User: How does a small binder grip a greasy, aromatic surface that has acidic residues right beside it? The target is the penicillinase repressor from Eubacteriales, and the design is a 68-residue minibinder.

Target sequence: MEAKYNLSSQEYEIMSILWKENREMTLAEIADLLWDAGFEISIGTVKTYLQRIVKKGALIAPKHGHKLMYMPSSSEEAFAQKWTQDFLNKSFRGSLKAFICTLTGNHDLSEEEKKMLRNLYDDK

Starting binder: SPYSAIVKLIKEFFKLIKQGVSPDEAYRIVKKRLKKQKNASSELLPLGTAILIILAKFFEKIQEKKNQ

In silico complex, binder last:
Amino acid sequence: MEAKYNLSSQEYEIMSILWKENREMTLAEIADLLWDAGFEISIGTVKTYLQRIVKKGALIAPKHGHKLMYMPSSSEEAFAQKWTQDFLNKSFRGSLKAFICTLTGNHDLSEEEKKMLRNLYDDK
Amino acid sequence: SPYSAIVKLIKEFFKLIKQGVSPDEAYRIVKKRLKKQKNASSELLPLGTAILIILAKFFEKIQEKKNQ
Repeated sequence: MEAKYNLSSQEYEIMSILWKENREMTLAEIADLLWDAGFEISIGTVKTYLQRIVKKGALIAPKHGHKLMYMPSSSEEAFAQKWTQDFLNKSFRGSLKAFICTLTGNHDLSEEEKKMLRNLYDDK
Repeated sequence: SPYSAIVKLIKEFFKLIKQGVSPDEAYRIVKKRLKKQKNASSELLPLGTAILIILAKFFEKIQEKKNQ
């Protein structure tokens, strides 16, 4: 069973483009935007991707009469917070500090880099 | 380490910031490199993306303070 907000790499890339636009768009507008960005996928394939992303909670499809309109369900920052919290809940008992501590145990990080990472969390 | 790929993304981001690249552009550059690692774990792209967004927002705050 796939976790909520667990987007594939392609789905994440699509959302990155849609978050930049930050507006309601028709399927046709999205298909054109993705084509111009280099995806080169058919409008039918775009629809399939968008439906998957809606099911995973990162996109909504508000109704405007007969037209399917799409927009991100939240800002990119809000999405990342929700996704990160779900990840932390599954692997680090909900603790960003525990995750950062795990990262700072890596010998490839300099002391400056470790200090920068430790500054990311609010509640030491 | 299961998170060595994430550490590499973080180091690339810090390197770009140190070189004077804006946080938003550093995010885009490192995200593009992340996509080249298609053999990474099924969680690498979403986790790496989330971490890069957190980093970019943190450094945007620092730059805004300097401009005030």

Advisor: It has to cover nonpolar side chains while leaving the charges water or a partner. Here, binder helix 1 lies along target residues from Leu103 to Leu117, while helix 3 meets target Tyr12, Glu77, Trp83, Phe99 and Leu120. Every structure and binding effect I describe is computed rather than measured. Each round is compared with the parent, the best design so far.

User: How would p.Leu55Tyr change the binder's engagement with the target?

Advisor: It greatly weakens predicted engagement. Leu55, in binder helix 3, rests against target Leu120, and with tyrosine no reliable bound arrangement emerges. The larger, hydroxyl-bearing ring may not fit there. The parent stays.

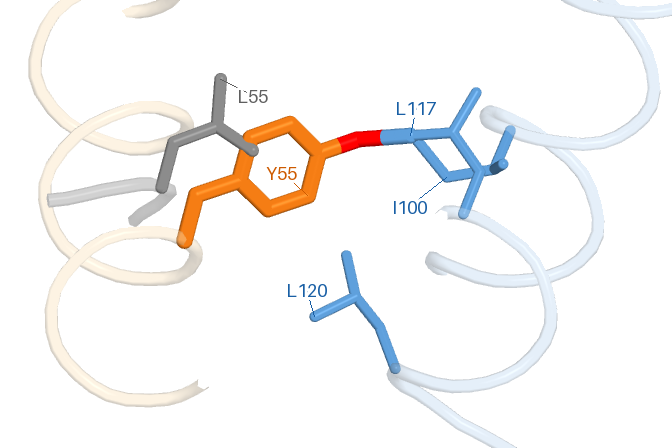
Binder edit p.Leu55Tyr near target Ile100, Leu117 and Leu120, with the old side chain gray, the new one orange and target residues blue. Dashes in these pictures mark polar contacts in a single prediction; the text follows the consensus of the predictions, so the two can differ.

User: What is your verdict on p.Tyr3Met: a help, a hindrance, or neither?

Advisor: A hindrance to predicted binding, so it is dropped. From a binder loop, Tyr3 touches target Phe87, Phe92, Phe99 and Thr102. Methionine keeps Phe99 and reaches Leu103 but gives up the rest. A broad ring probably covers this aromatic cluster better than a thin, flexible chain.

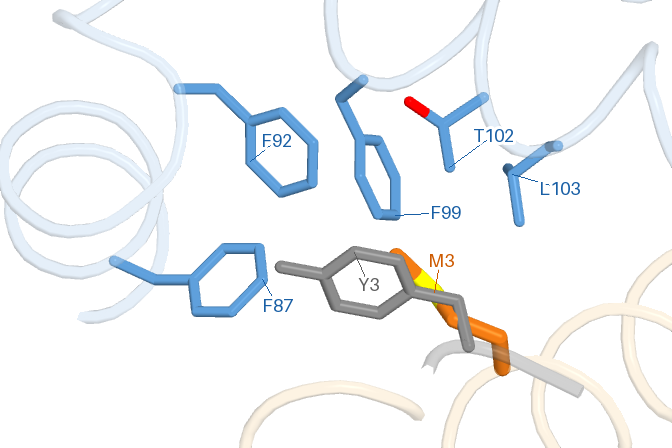
Binder edit p.Tyr3Met with target Phe87, Phe92, Phe99, Thr102 and Leu103.

User: Do p.Lys11Tyr and p.Lys35Arg together push affinity up or down?

Advisor: Far down, in the prediction, and neither is kept. Lys11 in binder helix 1 forms a salt bridge with target Glu113 and a hydrogen bond to the Asp108 backbone, while Lys35 in helix 2 has no steady contact. The variant's placement is uncertain. Losing Lys11's charge is a plausible cause, but the edits are not separated.

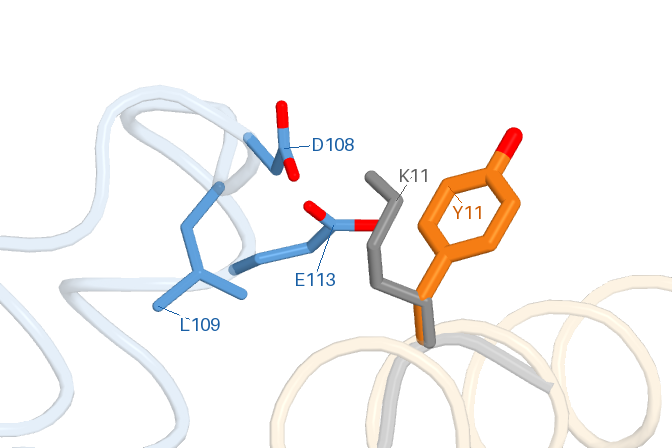
Binder edit p.Lys11Tyr, laid onto the parent's pose, with target Asp108, Leu109 and Glu113.

User: How would p.Val7Arg change engagement?

Advisor: It leaves predicted engagement about unchanged. Val7 in binder helix 1 touches target Asn106 and Leu109. Arginine forms a salt bridge with target Asp108 and hydrogen bonds to the Thr102 and Leu103 backbones, while binder Tyr3 loses target Phe87. The cost of ordering and dehydrating a long, charged side chain may offset the new bonds. Valine stays.

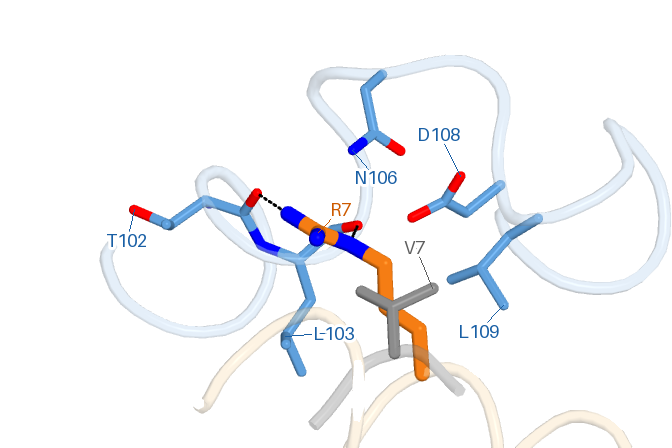
Binder edit p.Val7Arg with target Thr102, Leu103, Asn106, Asp108 and Leu109.

User: Is p.Pro46Leu a help, a hindrance, or neither?

Advisor: A help to predicted binding, and this becomes the parent. Pro46 in binder helix 3 touches target Tyr12 and Trp83, and leucine adds Phe79 and Ala80. Binder Ser42, Thr49 and Ile53 also gain contact with target Tyr12, Glu77 and Gln81, respectively. Leucine probably fills this aromatic pocket better, and it supplies the backbone NH that proline lacks, which may steady the helix.

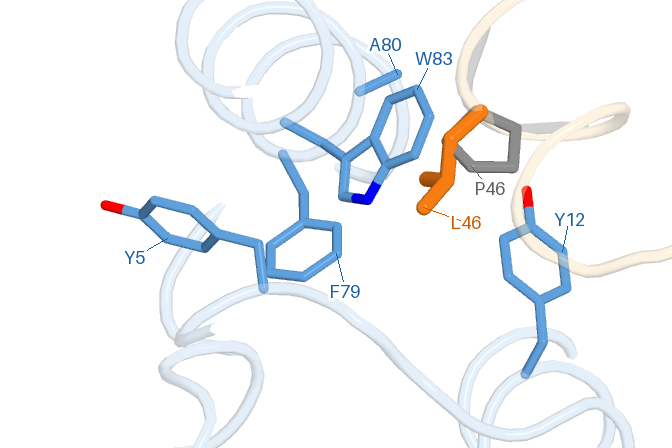
Binder edit p.Pro46Leu, with the old binder laid onto the new pose, among target Tyr12, Phe79, Ala80 and Trp83.

User: Which way do p.Leu47Phe and p.Phe58Tyr together move affinity?

Advisor: Sharply down, as modelled, so the parent stands. Both sit in binder helix 3. Phe47 keeps leucine's contacts with target Thr84, Phe87 and Phe99 and adds Trp83, while Tyr58 still meets target Asn119 and Leu120. These contacts do not explain the drop, and neither edit can be singled out.

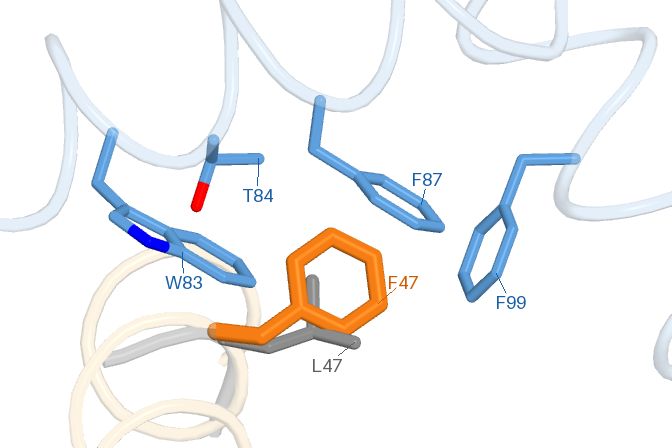
Binder edit p.Leu47Phe with target Trp83, Thr84, Phe87 and Phe99.

User: What does p.Leu47Gln do to engagement?

Advisor: It weakens computed engagement severely and is discarded. Binder Leu47 lies against target Thr84, Phe87 and Phe99, whereas the glutamine variant cannot be placed with confidence. Glutamine is similar in size, so the likely trouble is burying a polar amide against nonpolar rings.

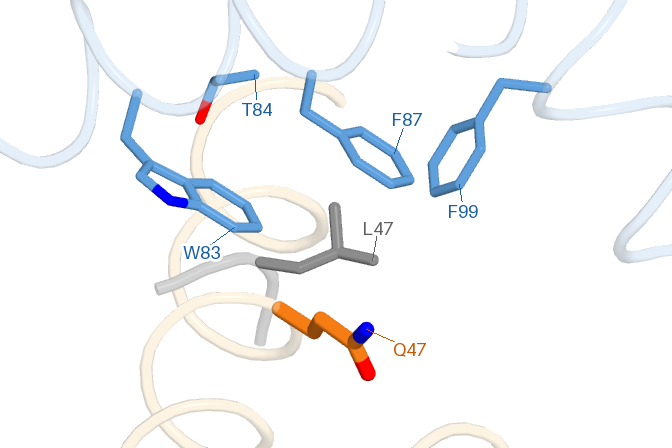
Binder edit p.Leu47Gln with target Trp83, Thr84, Phe87 and Phe99.

User: Do p.Leu46Met and p.Leu47Trp together help, hinder, or do neither?

Advisor: They greatly hinder predicted binding. The parent's neighboring leucines cover target rings including Tyr12, Trp83, Phe87 and Phe99, and the variant has no dependable pose. Tryptophan may be too bulky, or methionine too flexible, but their effects cannot be told apart. Both leucines remain.

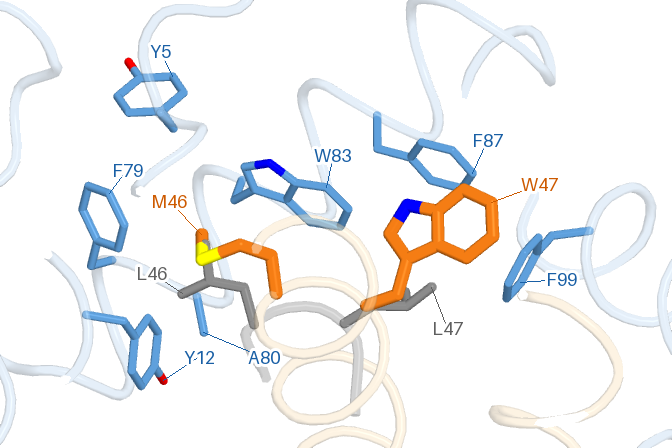
Binder edits p.Leu46Met and p.Leu47Trp with target Tyr12, Phe79, Trp83, Phe87 and Phe99.

User: Does p.Ser42Val push affinity up or down?

Advisor: Up, by the prediction, giving a new parent. Ser42 in binder helix 3 touches target Leu7 and Tyr12 and hydrogen-bonds to the Leu7 backbone. Valine gives up that bond but keeps both neighbors, and binder Lys35 now reaches target Tyr12. A compact nonpolar group seems worth more here than the hydrogen bond.

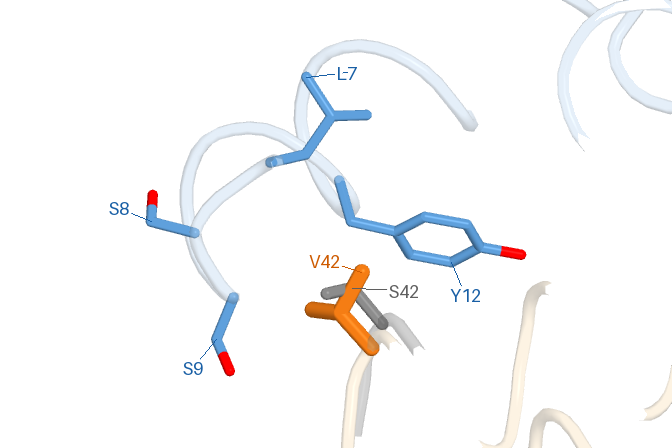
Binder edit p.Ser42Val with target Leu7, Ser8, Ser9 and Tyr12.

User: How would p.Phe58Glu alter engagement?

Advisor: It weakens modelled engagement and is not kept. Phe58 in binder helix 3 covers target Asn119 and Leu120. Glutamate retains only Leu120, and binder Val42 loses target Leu7. A carboxylate is presumably a poorer cover for leucine than a nonpolar ring.

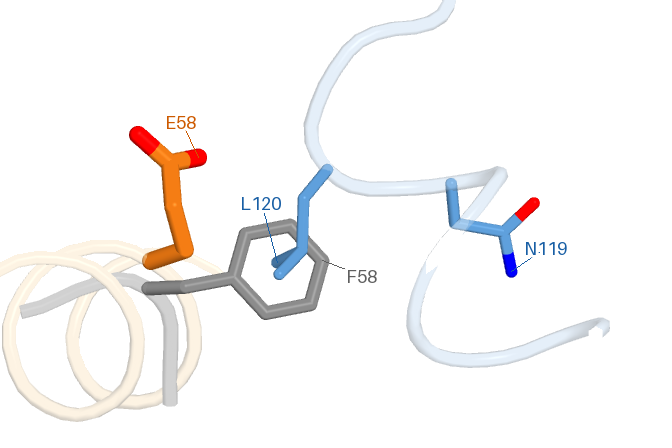
Binder edit p.Phe58Glu with target Asn119 and Leu120.

User: What is your verdict on p.Leu46Ile?

Advisor: A large hindrance to predicted binding, so leucine stays. Isoleucine touches the same target residues, Tyr12, Phe79, Ala80 and Trp83. However, binder Tyr27 loses its hydrogen bond to target Glu77, and binder Lys35 and Ile53 lose target Tyr12 and Gln81, respectively. Isoleucine branches closer to the backbone, which may change how the helix sits.

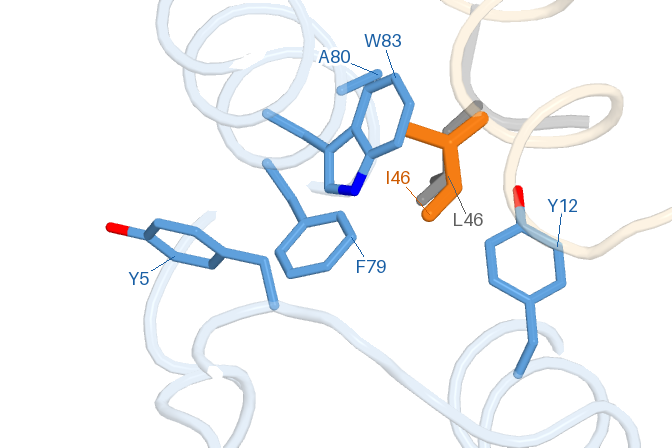
Binder edit p.Leu46Ile with target Tyr12, Phe79, Ala80 and Trp83.

User: Does p.Ile6Gly send affinity up or down?

Advisor: Far down, as computed, and the parent stands. Ile6 in binder helix 1 leans on target Leu103, while glycine makes no lasting contact. Binder Leu47 also loses target Thr84, and binder Leu55 loses target Leu120. Removing the side chain may both leave a gap and loosen the helix.

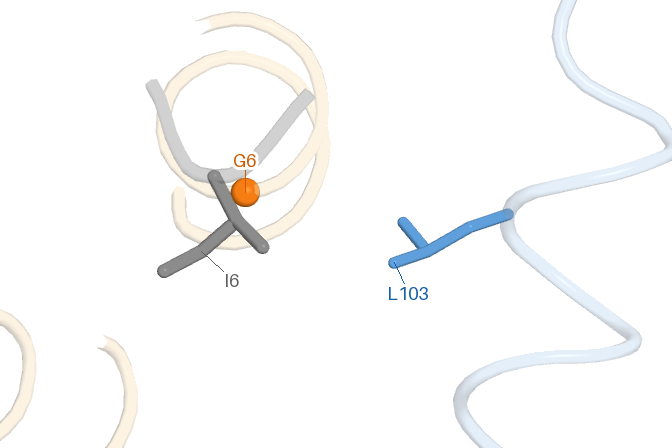
Binder edit p.Ile6Gly with target Leu103.

User: How would p.Val42Phe change engagement?

Advisor: It greatly weakens predicted engagement. Binder Val42 touches target Leu7 and Tyr12, whereas phenylalanine meets Asn6, Leu7 and Trp83. Target Tyr12 loses both this contact and the one from binder Lys35. The ring may be too large for valine's niche, and valine is retained.

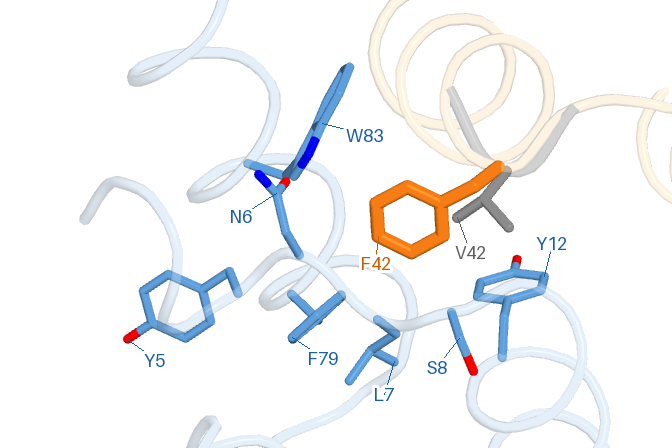
Binder edit p.Val42Phe with target Asn6, Leu7, Tyr12 and Trp83.

User: Are p.Leu46Val and p.Leu55Glu together a help, a hindrance, or neither?

Advisor: A major hindrance in the prediction, and both are dropped. Each position keeps its target neighbors and some contacts appear elsewhere, but binder Tyr27, Lys35 and Ile53 suffer the same losses as with p.Leu46Ile. Valine's similar branching could be responsible, as could placing a charge against target Leu120.

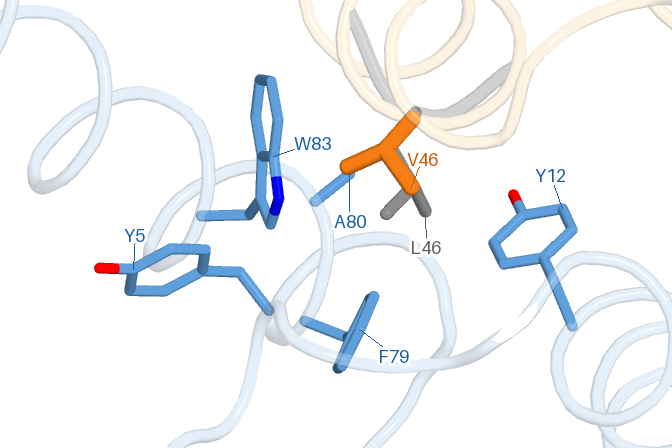
Binder edit p.Leu46Val with target Tyr12, Phe79, Ala80 and Trp83.

User: Which direction does p.Tyr27Phe push affinity?

Advisor: Neither direction, it seems from the prediction. Tyr27 in binder helix 2 hydrogen-bonds to target Glu77, which phenylalanine only grazes. That bond apparently adds little, perhaps because water can replace the hydroxyl. The parent keeps tyrosine.

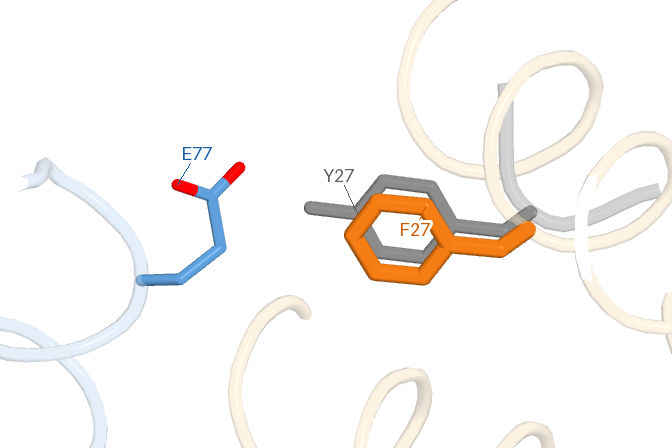
Binder edit p.Tyr27Phe with target Glu77.

User: What would p.Glu43Leu do to engagement?

Advisor: It leaves modelled engagement much the same and is not adopted. Either side chain at this helix 3 position touches target Trp83, though with leucine, binder Tyr3 loses target Thr102. Glutamate's methylene groups may already provide what packing this spot offers.

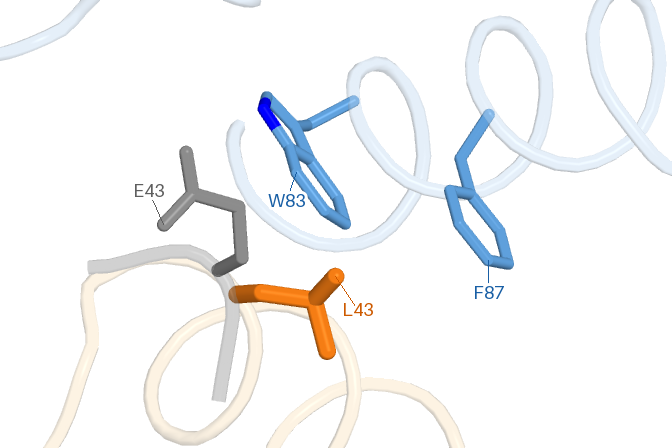
Binder edit p.Glu43Leu with target Trp83 and Phe87.

User: What is your verdict on p.Ile6Val with p.Thr49Ile?

Advisor: A help to predicted binding, and both enter the parent. Binder Val6 keeps the contact with target Leu103. In helix 3, Thr49 touches target Ala80, while isoleucine also reaches Glu76 and Glu77, and binder Tyr27 gains packing against Glu77. Isoleucine may suit the glutamates' nonpolar stems, but the credit belongs to the pair.

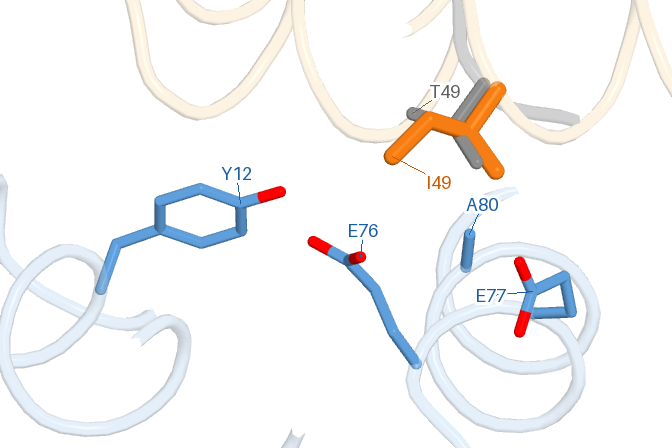
Binder edit p.Thr49Ile with target Tyr12, Glu76, Glu77 and Ala80.

User: Does p.Ile53Val move affinity up or down?

Advisor: Neither appreciably, as computed, so isoleucine stays. Ile53 in binder helix 3 touches target Glu77 and Gln81, and valine keeps only Glu77. Binder Ala50 picks up Gln81 and binder Lys11 gains packing on target Glu113, which may compensate.

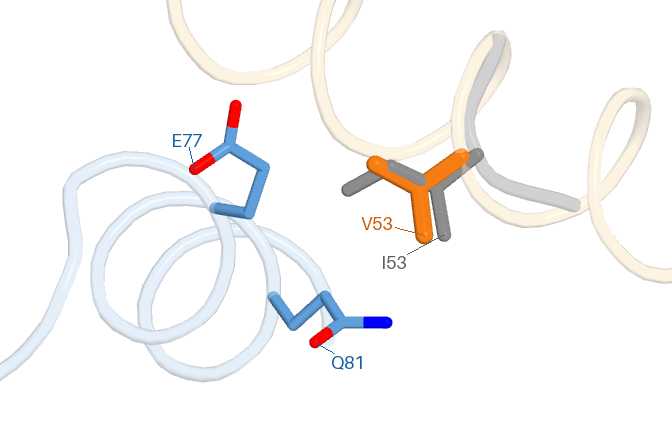
Binder edit p.Ile53Val with target Glu77 and Gln81.

User: How would p.Ile49Phe change engagement?

Advisor: It sharply weakens predicted engagement and is discarded. Phenylalanine keeps target Glu76 and Ala80 but loses Glu77. Binder Tyr27 also stops packing against Glu77, and binder Lys35 loses target Tyr12 and its hydrogen bond to Ser16. The bulky ring may push helix 2 away from the target.

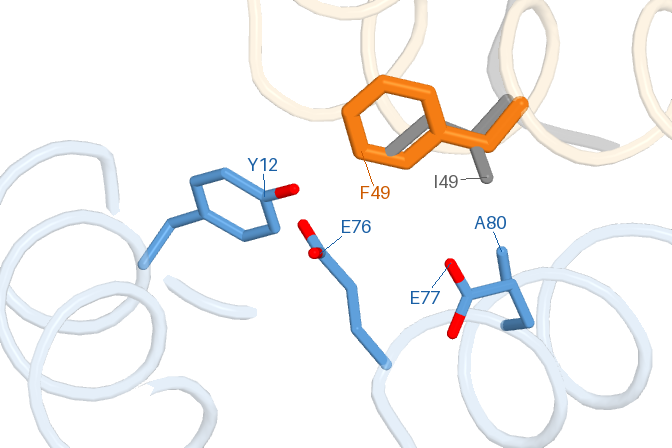
Binder edit p.Ile49Phe with target Tyr12, Glu76, Glu77 and Ala80.

User: Which design is best overall?

Advisor: The one carrying p.Ile6Val, p.Ser42Val, p.Pro46Leu and p.Thr49Ile. It is predicted to bind far better than the start, with a confidently modelled interface.

Final binder: SPYSAVVKLIKEFFKLIKQGVSPDEAYRIVKKRLKKQKNASVELLLLGIAILIILAKFFEKIQEKKNQ

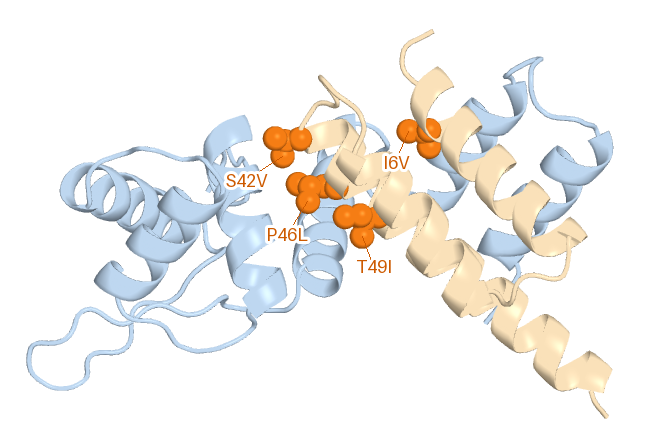
The whole final complex, with the target pale blue, the binder pale orange and side chains that differ from the start as orange spheres.

User: So what does this target want from a binder?

Advisor: The predictions favor closely fitted aliphatic side chains along binder helix 3. Leu46 suits the pocket of target Tyr12, Phe79, Ala80 and Trp83, compact Val42 sits beside Tyr12, and Leu47 meets target Phe87 and Phe99. Ile49, against target Glu76, Glu77 and Ala80, is favored together with Val6 on target Leu103.

Around these, the predictions favor keeping the rings of binder Tyr3 on the target's phenylalanine cluster and Phe58 on target Leu120, with Leu55 alongside. Binder Lys11, paired with target Glu113, also looks worth keeping, though that evidence comes from a double edit. The substitutions tried at binder positions 7, 27, 43 and 53 make little predicted difference, even where polar bonds come or go.

They disfavor phenylalanine at binder positions 42 and 49, tyrosine at 55, glycine at 6, glutamine at 47, glutamate at 58 and branching next to the backbone at 46. Greasiness alone does not appear to be enough, since the favored side chains also match the size and shape of their place on the target.